The starting design is a 66-residue minibinder of three helices, set against the type IV pilus assembly protein PilZ from Ferrimonas balearica. All structures here are computed models, and every effect on binding is an estimate that no experiment has tested.

Target sequence: MSHDIEVEQDNRREHARLSLRRDPEQPLVLACDGIPARLVKPHWLRDKVLGIGSLKDVSVGGCGLISAAPLAMDSVLQLEVGELSMPCKVVRKSPVQGALHFYGLRWQAMEQDQLLALYSAISRLKSKRDGR

Starting binder: MKKKLKKLKKMLKKVKNPKISSKELEKIFVEYLEIYYEEMQKGYLSPEMRELFAALNRAFKRRFGF

The two are predicted to dock like this:
Amino acid sequence: MSHDIEVEQDNRREHARLSLRRDPEQPLVLACDGIPARLVKPHWLRDKVLGIGSLKDVSVGGCGLISAAPLAMDSVLQLEVGELSMPCKVVRKSPVQGALHFYGLRWQAMEQDQLLALYSAISRLKSKRDGR
Amino acid sequence: MKKKLKKLKKMLKKVKNPKISSKELEKIFVEYLEIYYEEMQKGYLSPEMRELFAALNRAFKRRFGF
């Protein structure tokens, strides 16, 4: 039972509706097609905005984005998408051009309903972009 | 709204110019994402705004190879 987690039928319909065909070997990957996200460092008085990025994809384990923000490997930060804030850690950093890098971010302490909320939020933002 | 549309159109023109410097291109990329983020927080994106964001996204993919 550890493989193919018994996800509710609603999750399967949601997944199919999102057309995640670009990488069939990574189940539950949602293409974000450049939806913007903020990179924020939490602070007791006032959060610090580290920069902004263009989201490539979101999965159960994390996300990929392109950003000019100078993030360090293993650093911990918040990814802000819509009204959601997701704690994550930088686990990959690949150069693109100049200050631009691809960053792989791993979710930290992600609960199931937080992940579902994130997928919902991305789907909503994609629908708004497409005029639906 | 008119002001942001005019700014995005200027950005698209600059991004399509093959002689733009890499530093200027990166600067525009950041500015574009900031506008996009702000507009996504609102309840509605106009058809013209959506077309400009799509065109800019394609242009940046082409210029940066991602």
């Amino acid at each position: 039972m550890s493989h193919d987690i018994e996800v509710e039928q609603d999750n399967r319909r949601e997944h199919a509706r999102l057309s995640l065909r670009r990488d069939p070997e990574q189940p539950l990957v949602l293409a974000c097609d450049g939806i913007p996200a903020r990179l924020v460092k939490p602070h007791w008085l006032r959060d610090k905005v580290l920069g902004i990025g263009s989201l490539k994809d979101v999965s159960v384990g994390g996300c990929g984005l392109i950003s000019a923000a100078p993030l360090a490997m293993d650093s911990v930060l918040q990814l802000e998408v819509g009204e959601l804030s997701m704690p994550c850690k930088v686990v990959r950093k690949s150069p693109v051009q100049g200050a631009l890098h691809f960053y792989g971010l791993r979710w930290q302490a992600m609960e199931q309903d937080q992940l579902l909320a994130l997928y919902s939020a991305i789907s909503r933002l994609k629908s708004k972009r497409d005029g639906r | 709204m008119k002001k942001k549309l005019k700014k995005l159109k200027k950005m698209l023109k600059k991004v399509k110019n093959p002689k733009i410097s890499s530093k200027e291109l990166e600067k525009i990329f950041v500015e574009y994402l900031e506008i996009y983020y702000e507009e996504m927080q609102k309840g509605y994106l106009s058809p013209e705004m959506r077309e400009l964001f799509a065109a800019l996204n394609r242009a940046f993919k082409r210029r940066f190879g991602f």

The binder's second helix supplies most of the interface. At one end, its E26 and F29 meet target L100. In the middle, binder L33 lies across the target strand from I52 to S54, binder E34 forms a salt bridge with target R38, and binder Y36 and Y37 rest on target P36. Farther along, binder M40, K42 and L45 reach K128 in a target helix. This design is the first reference, and a variant takes its place only by outranking it.

The interaction made by the K42->W, Y44->W and R63->T variant is predicted to lose much of its strength against the reference. In the loop after the second helix, binder K42 has a backbone hydrogen bond with target K128, which binder Y44 grazes; binder R63, in the third helix, only brushes target Q97. The variant cannot be placed reliably. Two bulky indoles may disturb the loop, though no single replacement can be blamed.

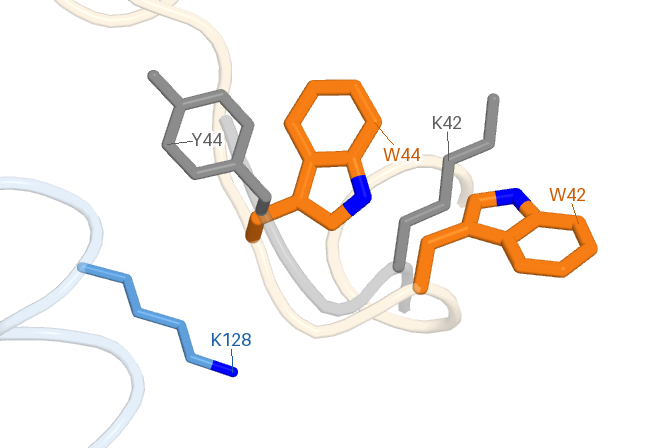
Y44->W and K42->W beside target K128, with old side chains gray, new ones orange and target residues blue. These views use one predicted model apiece and draw its polar contacts as dashes; the text follows the consensus of the predictions, so the two can differ.

The F29->M, E34->D and R63->E variant looks, in the models, like a far worse binder than the reference. The ring of binder F29 ordinarily covers target I66 and L100, while binder E34 reaches target R38 and I52. No dependable pose emerges after the replacements. Methionine lacks the flat ring and aspartate has less reach than glutamate, so both packing and charge pairing may suffer.

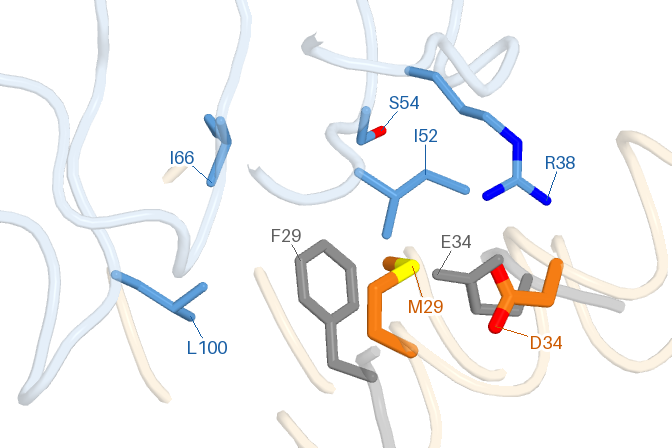
E34->D and F29->M, with the variant laid onto the earlier pose, among target R38, I52, S54, I66 and L100.

With L33->G, Y37->E and N57->D, predicted target engagement is greatly reduced. In the reference, binder L33 and Y37 together cover target P36 to R38 and I52 to S54, whereas binder N57, in the third helix, hardly reaches target D33 and G34. The variant finds no convincing placement, plausibly because glycine removes a nonpolar side chain and glutamate puts charge where a ring lay.

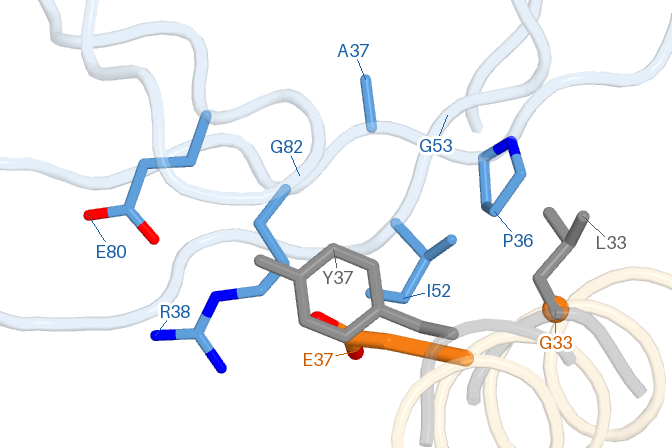
Y37->E and L33->G against target P36, A37, R38, I52 and G53.

The replacements Y36->Q and F64->I make the binder's computed hold on the target tighter. Binder Y36 rests on target P36 and R129; glutamine keeps the proline contact and adds a hydrogen bond to the backbone of target G34. In the binder's third helix, I64 retains target L100 and exchanges target Q97 for V96, a suitable partner for a branched hydrocarbon. Binder E26 and L33 also gain contact with target A99 and P36, respectively. Either replacement could be responsible, and both pass into the new reference.

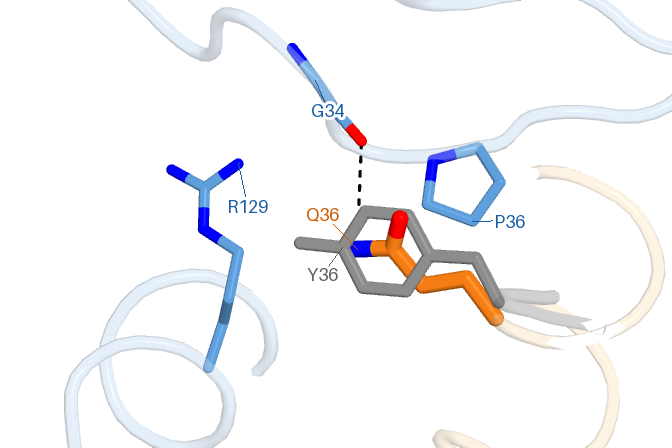
Y36->Q with target G34, P36 and R129.

Together, K3->R, M40->L and P47->E are expected to leave the complex about as strong as before. Binder positions 3 and 47 make no lasting target contact in either form. Leucine at binder position 40 preserves methionine's packing with target P36 and L125 and its backbone hydrogen bond with target K128. Added packing against target K128 and R129 brings no evident benefit, and the reference stands.

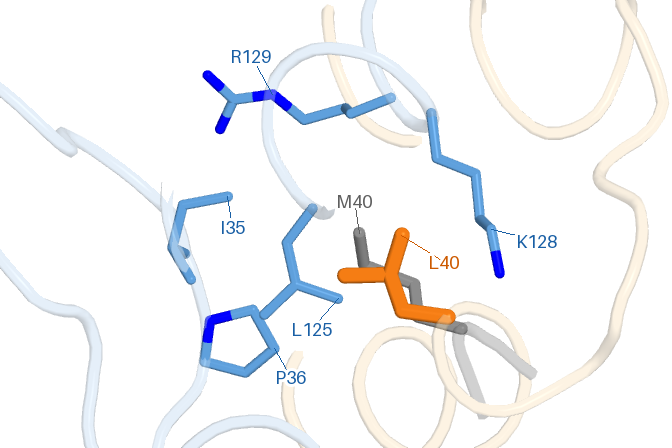
M40->L among target I35, P36, L125, K128 and R129.

Think of S22->D with F66->Q as a large downgrade to predicted binding. Binder S22, early in the second helix, hydrogen-bonds to target Q97, which aspartate only skims. The binder's terminal F66 leans on target I66, whereas polar glutamine finds no steady partner. Binder F29 also moves from target S54 and I66 to A31 and C32, suggesting that this end of the interface has lost its anchoring.

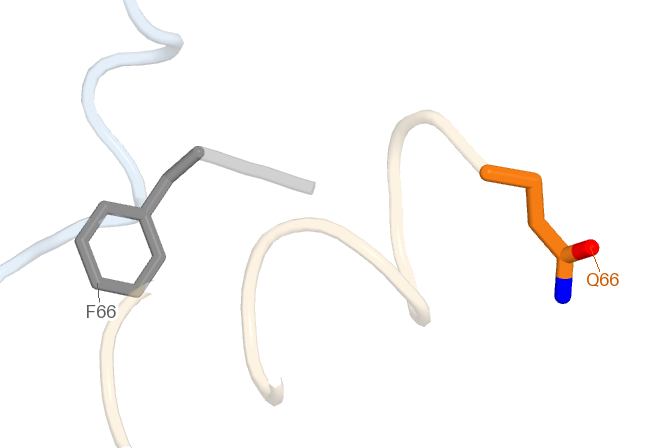
F66->Q, with the old binder laid onto the new pose and no target residue near enough to draw.

The modelled interaction of the L5->I and I28->T variant loses strength against the reference. Neither position, in the binder's first and second helices respectively, steadily touches the target before or after. Binder F29 again leaves target S54 and I66, but direct contacts do not explain the result; altered packing within the binder is one possibility.

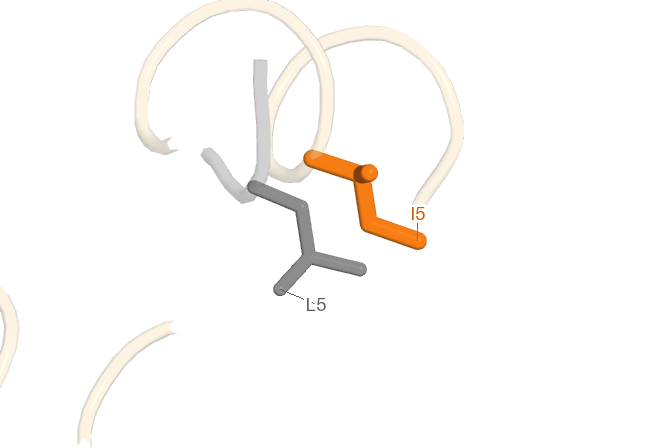
L5->I, with the old binder overlaid on the new pose and no target residue within drawing range.

The L45->I, N57->W and F66->L variant looks like a much worse binder in the prediction. It alters the binder loop residues that rest on target K128 and I66, and puts a large indole where binder N57 lightly meets target D33, G34, S54 and R129. Without a trustworthy pose, crowding cannot be distinguished from lost packing.

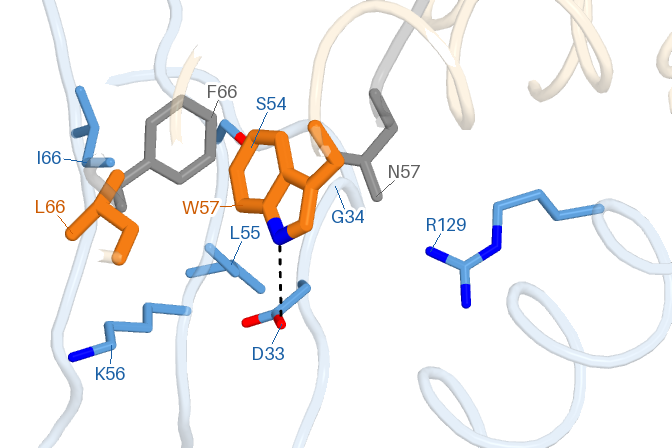
N57->W and F66->L near target D33, G34, S54, K56, I66 and R129.

With L45->Y and R50->K, computed target engagement falls far below that of the reference. Binder L45 lies against target K128, but tyrosine settles on target R129. Binder R50, in the third helix, packs with target R129 and G131, while lysine merely grazes target R129 and R132. The binder shifts, and its M40 loses the backbone hydrogen bond with target K128. Conserving the positive charge is apparently not enough in this pairing.

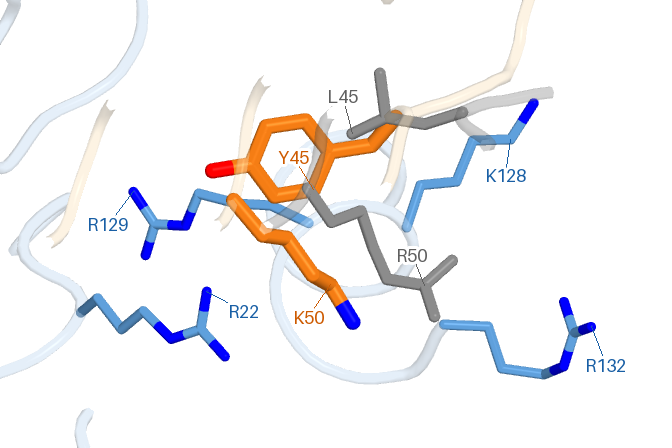
R50->K and L45->Y near target R22, K128, R129 and R132, with the old binder laid onto the new pose.

After M40->L and N57->D, the predicted hold is neither appreciably tighter nor looser. Leucine again keeps the backbone bond with target K128, and aspartate turns a glancing contact with target R129 into a salt bridge. Binder Q36 and F66 gain hydrogen bonds, while binder E26 and F29 lose some packing. These changes may offset one another, and neither replacement is kept.

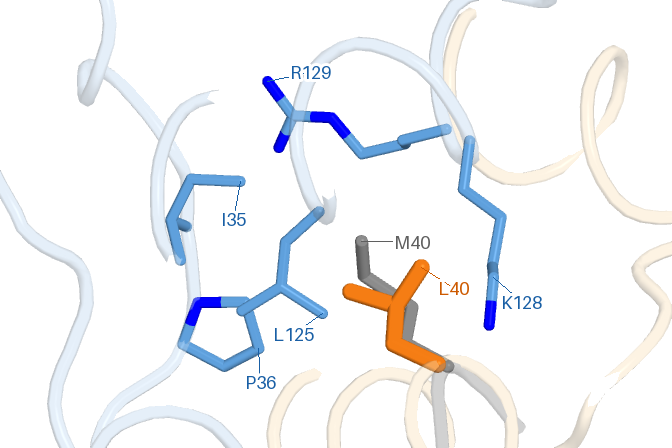
M40->L beside target I35, P36, L125, K128 and R129.

The pair E26->A and M40->L is expected to weaken the complex. Binder E26 lies along target G98, A99 and L100 and hydrogen-bonds to the backbone of A99; alanine holds none of these. The pose shifts, and binder Q36 loses its bond to target G34. Since M40->L has appeared in two neutral variants, removing the glutamate is the likelier cause.

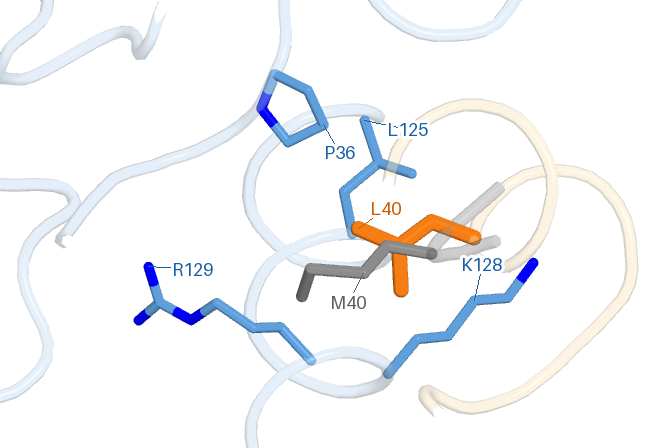
M40->L with target P36, L125, K128 and R129, the old binder superposed on the new pose.

The combination K42->D, N57->S and F66->Y amounts to a predicted downgrade to binding. Binder position 42 gives up its backbone bond with target K128, serine at 57 only brushes target L30 and C32, and the binder's terminal ring moves from target I66 to P27. The bond from binder Q36 to target G34 also disappears. Such scattered losses cannot be assigned to one replacement.

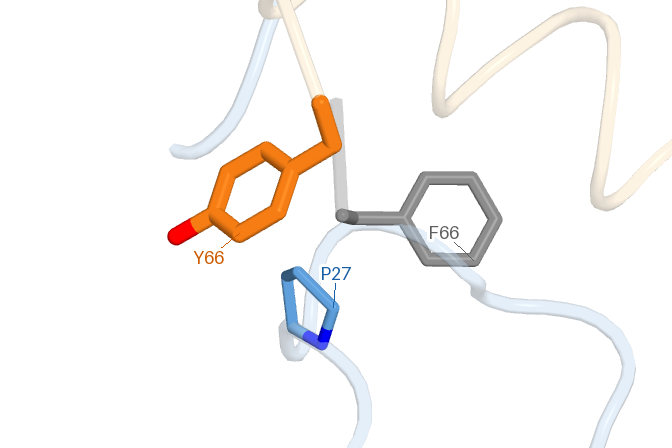
F66->Y beside target P27, with the old binder laid onto the new pose.

The interaction made by the R50->Q and F66->Y variant loses a great deal of computed strength. Glutamine trades arginine's packing on target R129 and G131 for hydrogen bonds to target R22 and the R129 backbone. Tyrosine again sits on target P27, and binder F29 leaves target I66. The new polar bonds seem a poor exchange for the displaced packing, perhaps because water competes for them.

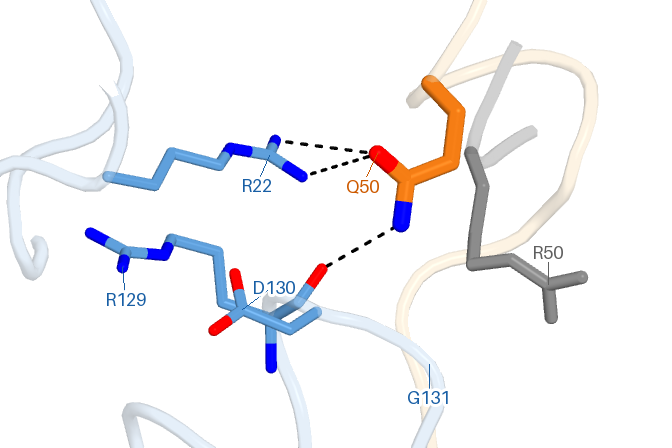
R50->Q among target R22, R129, D130 and G131, with the old binder overlaid on the new pose.

The L33->R, L45->A and R63->V variant looks, as modelled, like a far poorer binder than the reference. Binder L33 fits against target P36, I52, G53 and S54, a patch with no acidic partner for arginine. Alanine shortens the binder side chain that meets target K128, while binder R63 has little contact to lose. No reliable pose results, so the cost of burying a charge remains an inference.

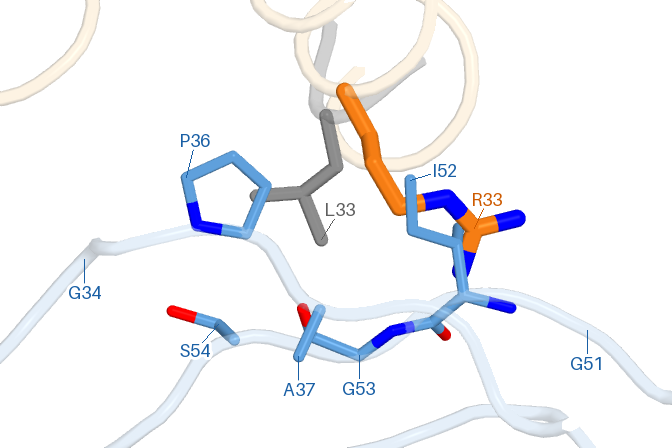
L33->R near target P36, I52, G53 and S54, with the variant laid onto the earlier pose.

With K7->R, K10->I and N57->Y, predicted target engagement improves on the reference. Positions 7 and 10, in the binder's first helix, remain without steady target contact. Where binder N57 only skims the surface, tyrosine packs against target D33 and G34 and hydrogen-bonds to D33. Glycine leaves backbone exposed for a ring to cover, which makes tyrosine a plausible contributor, although it is not tested alone. Binder S22 loses its bond to target Q97, which binder I64 now touches. All three replacements enter the new reference.

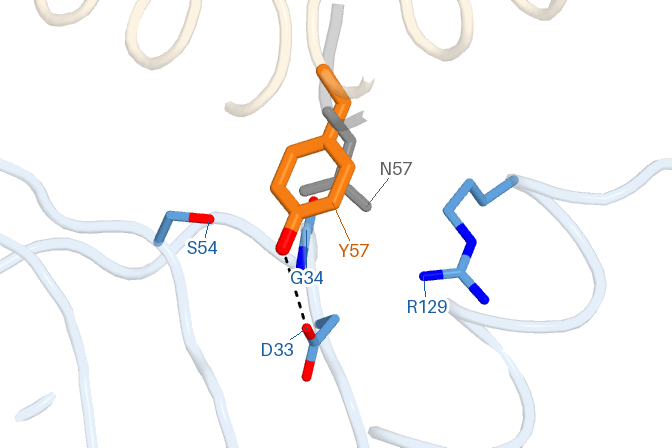
N57->Y with target D33, G34, S54 and R129.

The replacements M40->L and G43->P leave the modelled hold about as tight as it was. Leucine exchanges target L125 for P36 and retains target K128 and R129. Proline in the binder loop grazes target K128 just as glycine does. A salt bridge appears between binder K61 and target D33 without evident gain, and the reference is retained.

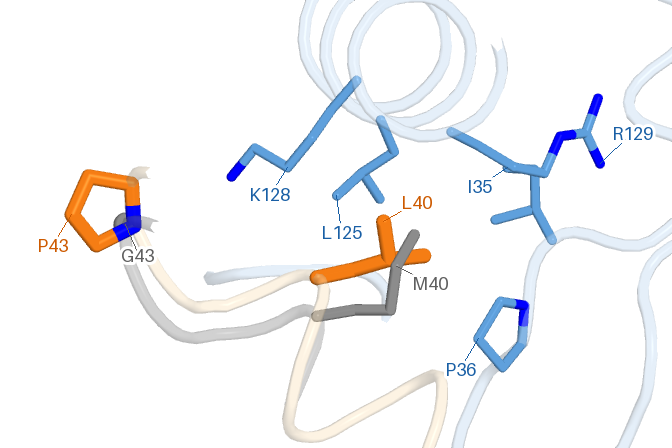
M40->L and G43->P near target I35, P36, L125, K128 and R129.

The pair E24->K and A54->I is expected to weaken the complex severely. Neither position, in the binder's second and third helices respectively, has steady target contact in either form. Yet the pose shifts, parting binder E34 from its salt bridge with target R38, binder K42 from its bond with target K128, and binder R50 from target R129. The effect seems indirect, perhaps through added bulk or reversed charge disturbing the helices.

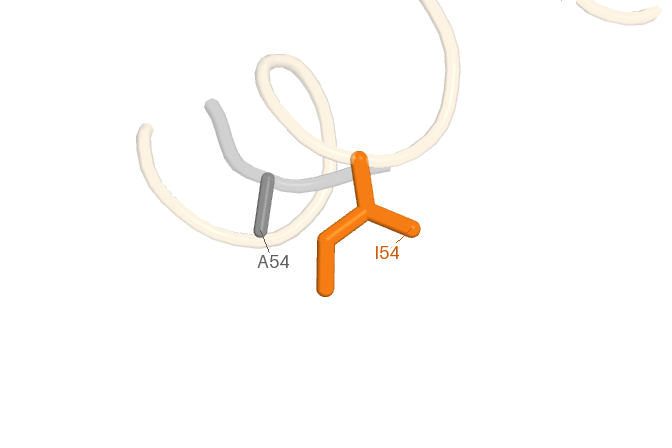
A54->I, with the old binder laid onto the new pose and no target residue close enough to show.

The best design by prediction carries Y36->Q, F64->I, K7->R, K10->I and N57->Y. It ranks above the start, and its interface is modelled with confidence.

Final binder: MKKKLKRLKIMLKKVKNPKISSKELEKIFVEYLEIQYEEMQKGYLSPEMRELFAALYRAFKRRIGF

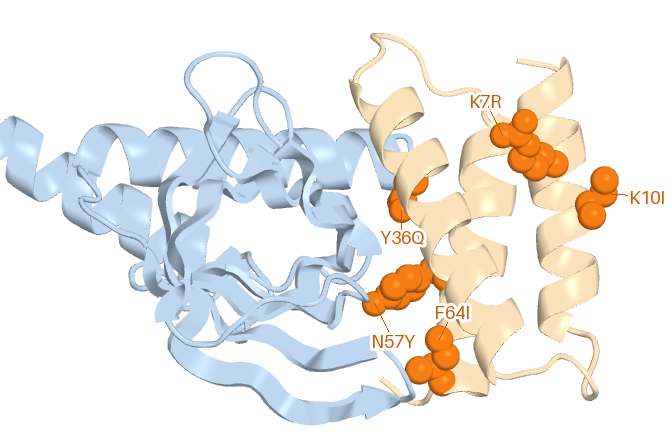
The whole final complex, with the target pale blue, the binder pale orange and side chains that differ from the start as orange spheres.

The predictions favor a binder helix that presents nonpolar and aromatic side chains, F29, L33 and Y37, to target L100, I52 and P36. Around them, binder E26 and Q36 hydrogen-bond to the target backbone at A99 and G34, and binder E34 pairs with target R38. Binder position 40 accepts methionine or leucine. The third helix does best with Y57 over target D33 and G34 and with I64 against target L100, though these, like Q36, arrive alongside other replacements.

The models also favor keeping binder K42, L45 and R50 around target K128 and R129, and binder F66 on target I66, since every variant that alters them fares worse. They argue against charge at binder positions 33 and 37, against shortening the binder's glutamates at 26 and 34, and against assuming that residues away from the interface are free to change. An added hydrogen bond or salt bridge does not by itself ensure better predicted binding, especially when established packing is lost.